Interviewer: The target is a STAS domain-containing protein from Actinomadura: MTASPSALPLGPRLRVDMAAAGPWIVIELFGELDLATVPALMEQAETAIAMTGAPWLALDLSQVSFCDSSGLNAFIRLWKHLRKVRGELALLRPHRRVFNLLERTGLDGVMQICDTLPA

The starting nanobody, numbered sequentially along its chain, is: QVQLVESGGGLVQPGGSLRLSCAASGFTLSSYPMSWVRQAPGEGFEWVSSIYPDGRISDGDSAKGRFTTSRDDAKNTLYLQMSNLQPEDTGVYYCATWRPIGGNRRRPSWGQGTQVTVSS

In silico complex, binder last:
Amino acid sequence: MTASPSALPLGPRLRVDMAAAGPWIVIELFGELDLATVPALMEQAETAIAMTGAPWLALDLSQVSFCDSSGLNAFIRLWKHLRKVRGELALLRPHRRVFNLLERTGLDGVMQICDTLPA
Amino acid sequence: QVQLVESGGGLVQPGGSLRLSCAASGFTLSSYPMSWVRQAPGEGFEWVSSIYPDGRISDGDSAKGRFTTSRDDAKNTLYLQMSNLQPEDTGVYYCATWRPIGGNRRRPSWGQGTQVTVSS
């Protein structure tokens, strides 16, 4: 496989769906989290926070194939916002590569990372 | 179809009061969390308050001590009583809910908003 700089992706490489699971608002993410796609996550997540105030918000990462520092920064921004409004953030089911990134940056000690949502 | 219609906005002097209404149709509003959200000119949305099916109310920092959220289940209507209004409260006020779209999936629903303007 050869990717060239002139072949950089255009258009959406991230799909964002919303669901409910008990008290949780679940943001389901499909694809890649990087500088170009993070705005789509932030728009939907901030809408969810604006609509519910102090929500219990979960980011379902099970279908996230790639996450770089831009993606982590988005998680940090959401975590800070939810703390300010006394909500909760959980990261669901990150693949091993994404989990390792969270570990290397120490975010696994800061953010709730789960396989299933707490009751 | 789910509809939310806000009303009761207007021009008021600083220190004044307004009561906003949000008439809901197509669903029973007491069955879902309902929220007031505002947007000042040139800014993003700010959460104002929420009321939950069990009647619990949660207020944002801007609402504490000045705004009271309530609902009238018989009229299927959400209210925001605002007092001691200041120029910083100027903006479009929306009521919002999460519309079910099948299974556990949700989609946000908003009204068109009602304008609140606080100026001397």
């Amino acid at each position: 496989m050869t990717a060239s700089p002139s072949a950089l992706p255009l258009g959406p490489r991230l799909r964002v769906d919303m669901a409910a699971a008990g008290p949780w608002i679940v943001i389901e993410l499909f694809g890649e989290l990087d500088l170009a796609t993070v705005p789509a996550l932030m728009e939907q997540a901030e809408t969810a926070i604006a609509m519910t105030g102090a929500p219990w918000l979960a980011l379902d990462l099970s279908q996230v194939s790639f996450c770089d520092s831009s993606g982590l920064n988005a998680f940090i921004r959401l975590w800070k916002h939810l703390r300010k409004v006394r909500g909760e953030l959980a990261l669901l089911r990150p693949h091993r590569r994404v989990f390792n990134l969270l570990e290397r940056t120490g975010l696994d000690g800061v953010m709730q990372i789960c396989d299933t949502l707490p009751a | 179809q789910v509809q939310l219609v806000e009303s009761g906005g207007g021009l008021v002097q600083p220190g004044g009061s307004l009561r906003l209404s949000c008439a809901a149709s197509g669903f029973t509003l007491s069955s879902y969390p309902m929220s007031w959200v505002r947007q000042a000119p040139g800014e993003g949305f700010e959460w104002v308050s929420s009321i939950y099916p069990d009647g619990r109310i949660s207020d944002g920092d801007s609402a504490k001590g000045r705004f009271t959220t309530s609902r009238d289940d018989a009229k299927n209507t959400l209210y925001l009583q605002m007092s001691n209004l200041q120029p910083e409260d100027t903006g479009v006020y929306y009521c919002a809910t999460w519309r079910p779209i099948g299974g556990n999936r949700r989609r946000p629903s908003w009204g068109q908003g009602t304008q609140v303007t606080v100026s001397s």

Designer: All structures and binding effects here are inferred by computation, not observed.

Interviewer: What does W98V do?

Designer: It gives a far poorer predicted binder. Trp98, in the binder's CDR3, lies against the target's Met18, Ile25, Ala48 and Met51, bridging strands and a helix. With valine, no reliable pose emerges, probably because it is too small to span that hydrophobic surface.

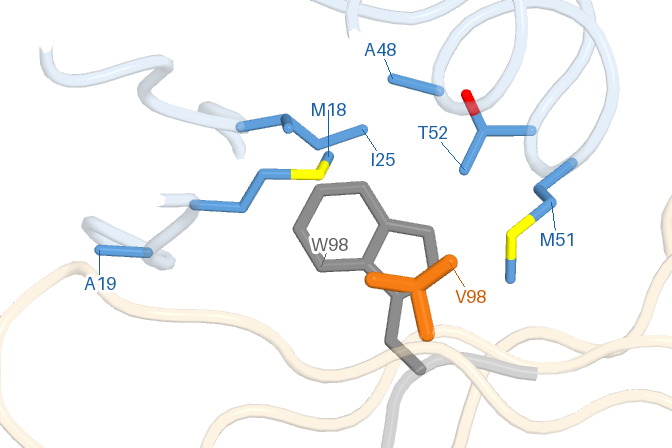
W98V overlaid on the earlier pose, with the old side chain gray, the new one orange, and target residues including Met18, Ile25 and Met51 blue. In every panel, a dashed line is a polar contact in that particular model; some don't hold up in repeat predictions, and the text doesn't count them.

Interviewer: And S35R, in CDR1?

Designer: The predicted effect is strongly negative. The binder's Ser35 hydrogen-bonds to the backbone of target Met51. Arginine leaves the complex uncertain, perhaps lacking room so close to the helix.

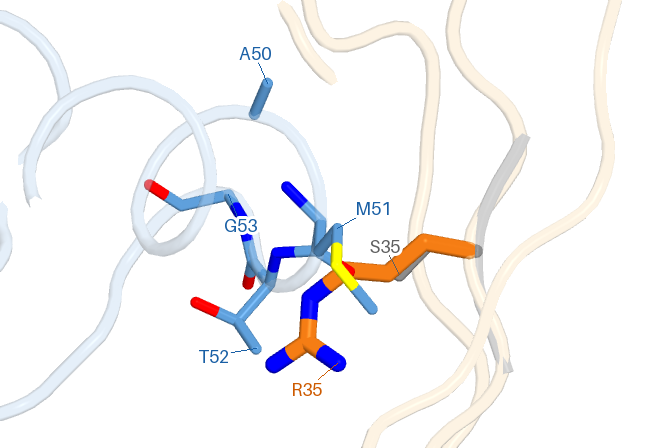
S35R placed on the earlier pose, beside target Ala50 to Gly53.

Interviewer: What about P108A, in CDR3?

Designer: This is a better predicted binder and becomes the current lead. Proline touches target Thr47 and Met51, alanine only Met51, and the binder's Trp47 loses its contact with target Ala50. Those losses don't explain the gain, though removing proline's ring may let the loop settle better.

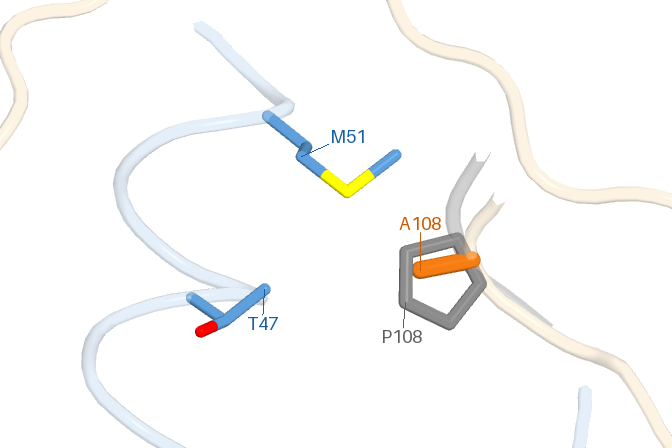
P108A with target Thr47 and Met51.

Interviewer: How does N104I fare on that lead?

Designer: Its predicted effect is very negative. Asn104, in CDR3, hydrogen-bonds to the backbone of target Ala20 through both its backbone and its side chain. Isoleucine cannot make the side-chain bond, and the pose becomes unreliable.

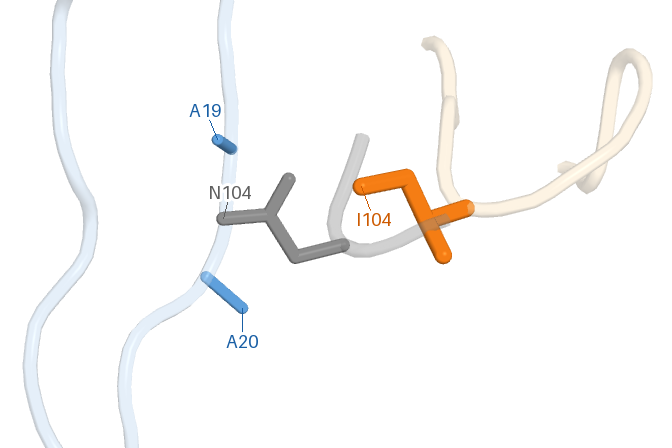
N104I superimposed on the earlier pose, near target Ala19 and Ala20.

Interviewer: And N104L?

Designer: It is a much poorer predicted binder, with no dependable pose. Leucine is close to asparagine in shape, so the missing polar amide seems the likelier cause.

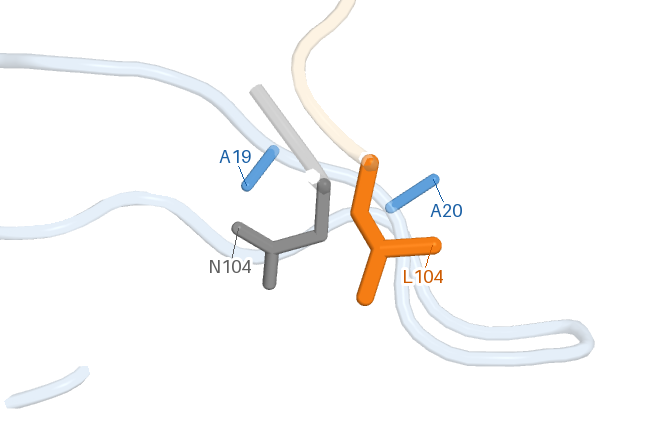
N104L alongside target Ala19 and Ala20.

Interviewer: What happens with N104D?

Designer: The predicted effect is negative. Aspartate keeps the backbone-to-backbone bond with target Ala20 but loses the side-chain one. That suggests the amide's ability to donate a hydrogen bond helps, since a carboxylate only accepts.

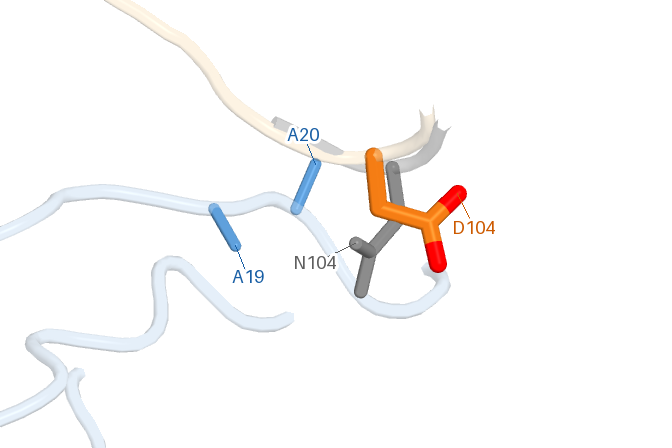
N104D next to target Ala19 and Ala20.

Interviewer: What does A108L do?

Designer: It makes a far poorer predicted binder than the current lead. The binder's Ala108 rests against target Met51, whereas leucine yields no convincing complex. With alanine also ahead of proline, space here looks tight.

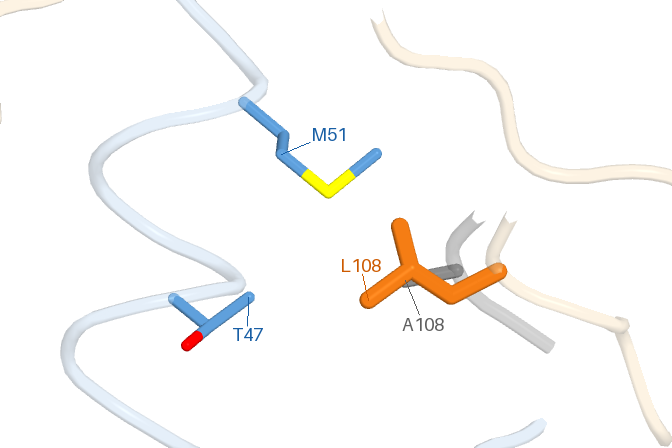
A108L laid over the earlier pose, with target Thr47 and Met51.

Interviewer: How about N104Y?

Designer: The predicted effect is strongly negative, and the pose is uncertain. Tyrosine has a hydroxyl, but at the far end of a bulky ring, probably out of place to mimic asparagine's bond to target Ala20.

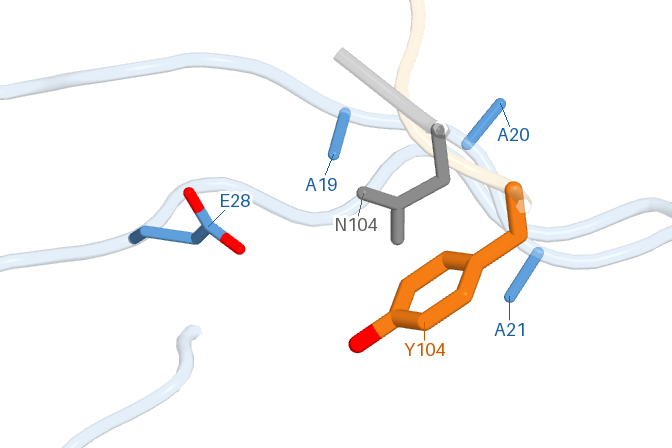
N104Y with target Ala19, Ala20, Ala21 and Glu28.

Interviewer: And T97M/R106I, both in CDR3?

Designer: Together they give a much poorer predicted binder. In the current lead, Thr97 only grazes target Met51, while Arg106 pairs its backbone with target Met18 and leans on Ala20. No reliable pose remains, and the loss cannot be assigned to either substitution alone.

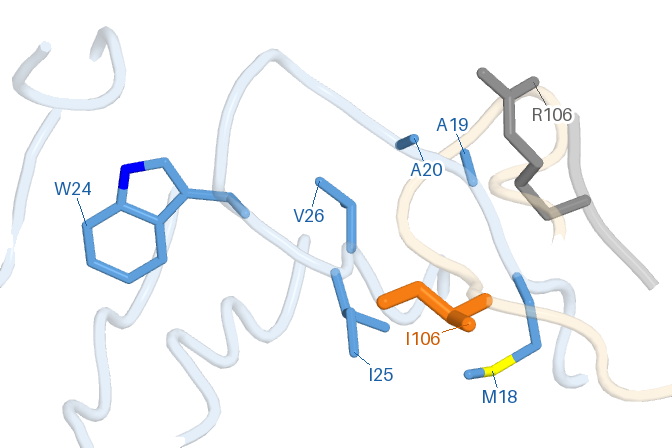
R106I set on the earlier pose, near target Met18 to Ala20 and Trp24 to Val26.

Interviewer: What comes of S50F/N104F?

Designer: The predicted effect is very negative, with no trustworthy pose. The binder's Ser50, in CDR2, scarcely reaches target Met51. Losing Asn104's amide could suffice, given the other substitutions there, but the two phenylalanines' effects aren't separated.

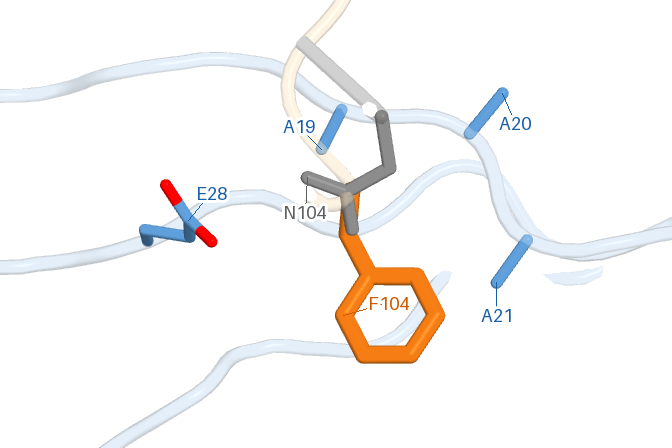
N104F beside target Ala19, Ala20, Ala21 and Glu28.

Interviewer: And P33Q/S50L?

Designer: The pair makes a better predicted binder, now the current lead. Gln33, in CDR1, brushes target Met51 where proline had no steady contact, and Leu50 lightly touches target Met51 and Thr52. The binder's Ser35 now packs against Met51 and its Trp47 regains target Ala50, while Trp98 loses target Ile25 and Arg106 loses Ala20. A closer fit on the helix may explain the gain, but neither substitution can take sole credit.

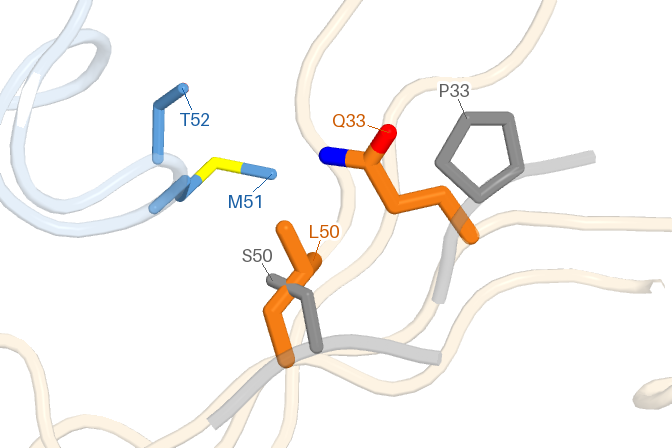
P33Q/S50L with target Met51 and Thr52.

Interviewer: What does R106L do from there?

Designer: Its predicted effect is positive, so it joins the lead. Leucine keeps arginine's backbone bond to target Met18 and adds packing against Met18, Ala19 and Ala20. The binder's Trp98 also recovers target Ile25. These nonpolar strand residues plausibly prefer a hydrophobic neighbor to a charged one.

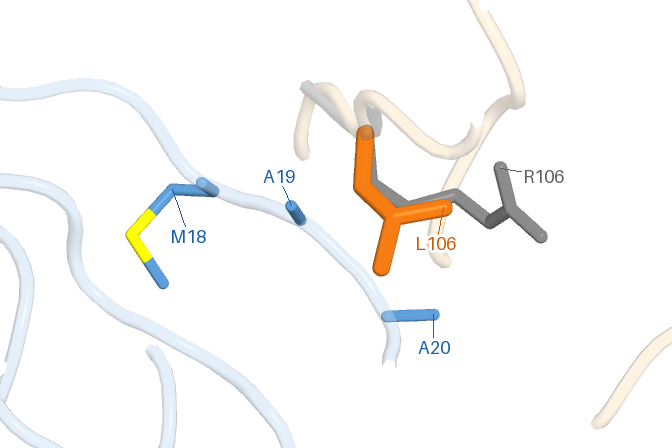
R106L against target Met18, Ala19 and Ala20.

Interviewer: And L106I?

Designer: That is a better predicted binder and the new lead. The contacts are unchanged, so they don't explain it, though isoleucine's preference for extended backbones may aid pairing with the target strand. This points toward T97M as the trouble in T97M/R106I, although the background differs.

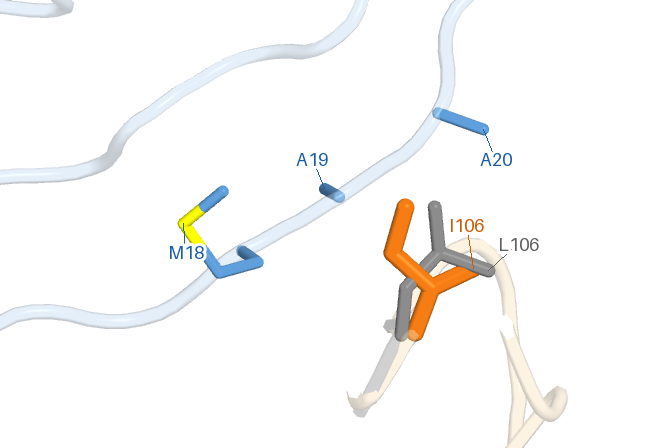
L106I with target Met18, Ala19 and Ala20.

Interviewer: What about Q33P/S35K?

Designer: The predicted effect is strongly negative, leaving no credible pose. The lead's Gln33 skims target Met51 and Thr52, and its Ser35 both bonds to and packs against Met51. Earlier designs dock with Pro33, so suspicion falls on lysine, long and charged like the arginine tried there, but it isn't isolated.

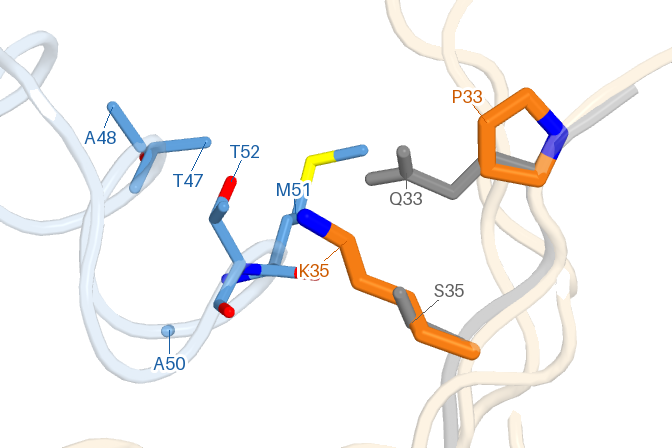
Q33P/S35K overlaid on the earlier pose, near target Thr47, Ala48 and Ala50 to Thr52.

Interviewer: How does W98I fare?

Designer: It is a poorer predicted binder. Isoleucine keeps target Met51 but gives up tryptophan's contacts with Met18, Ile25 and Ala48. The binder's Ile106 picks up Ile25 and loses Ala20. As with valine, a smaller side chain apparently cannot cover the patch.

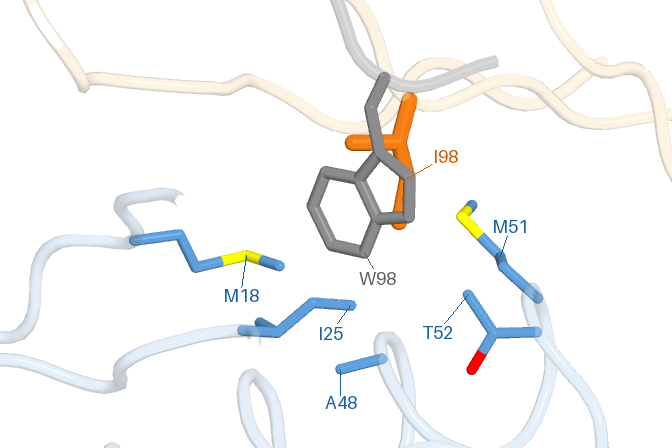
W98I among target Met18, Ile25, Ala48, Met51 and Thr52.

Interviewer: And R107S, in CDR3?

Designer: The predicted effect is essentially neutral, and the lead keeps Arg107. Neither arginine nor serine makes a steady contact with the target, which probably explains the tolerance.

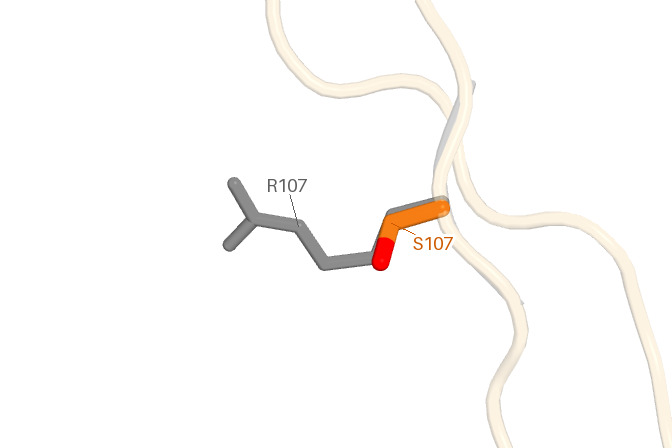
R107S, with no target residue near enough to be drawn.

Interviewer: Which design is best overall?

Designer: The one carrying P33Q/S50L/R106I/P108A, a far better predicted binder than the start, with a confidently modelled interface: QVQLVESGGGLVQPGGSLRLSCAASGFTLSSYQMSWVRQAPGEGFEWVSLIYPDGRISDGDSAKGRFTTSRDDAKNTLYLQMSNLQPEDTGVYYCATWRPIGGNRIRASWGQGTQVTVSS

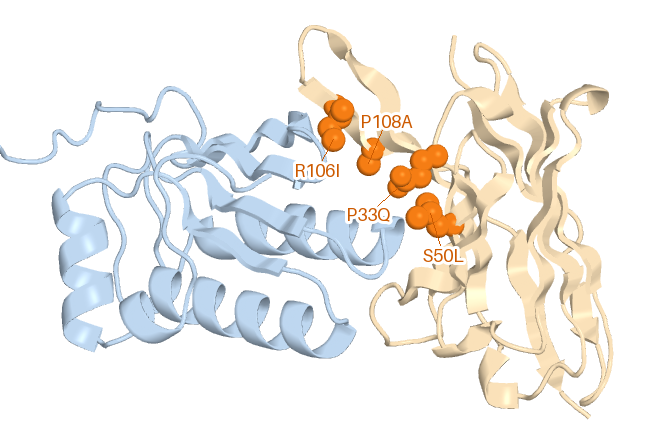
The final complex, target pale blue and binder pale orange, with side chains that differ from the start as orange spheres.

Interviewer: What does this target want from a binder?

Designer: The predictions favor gripping a helix and a strand together. On the helix, target Met51 is central, surrounded by the binder's Ser35, Ala96, Trp98, Ala108 and Trp110. Framework residues Val37 and Trp47 cover target Ala50. Binder position 98 does best with tryptophan's broad ring reaching across to the strands, 35 with a small hydrogen-bonding serine, and 108 with alanine. Gln33 and Leu50 help as a pair.

Along the strand, the binder's residues 104 and 106 make backbone bonds with target Ala20 and Met18, and its Arg105 forms a salt bridge with target Asp17. Position 106 favors a branched hydrophobic residue, especially isoleucine. Asparagine beats everything tried at 104, although its side-chain bond is absent from the final model.

The predictions argue against shrinking Trp98, long charged residues at 35, bulk at 108, and hydrophobic, aromatic or acidic replacements for Asn104.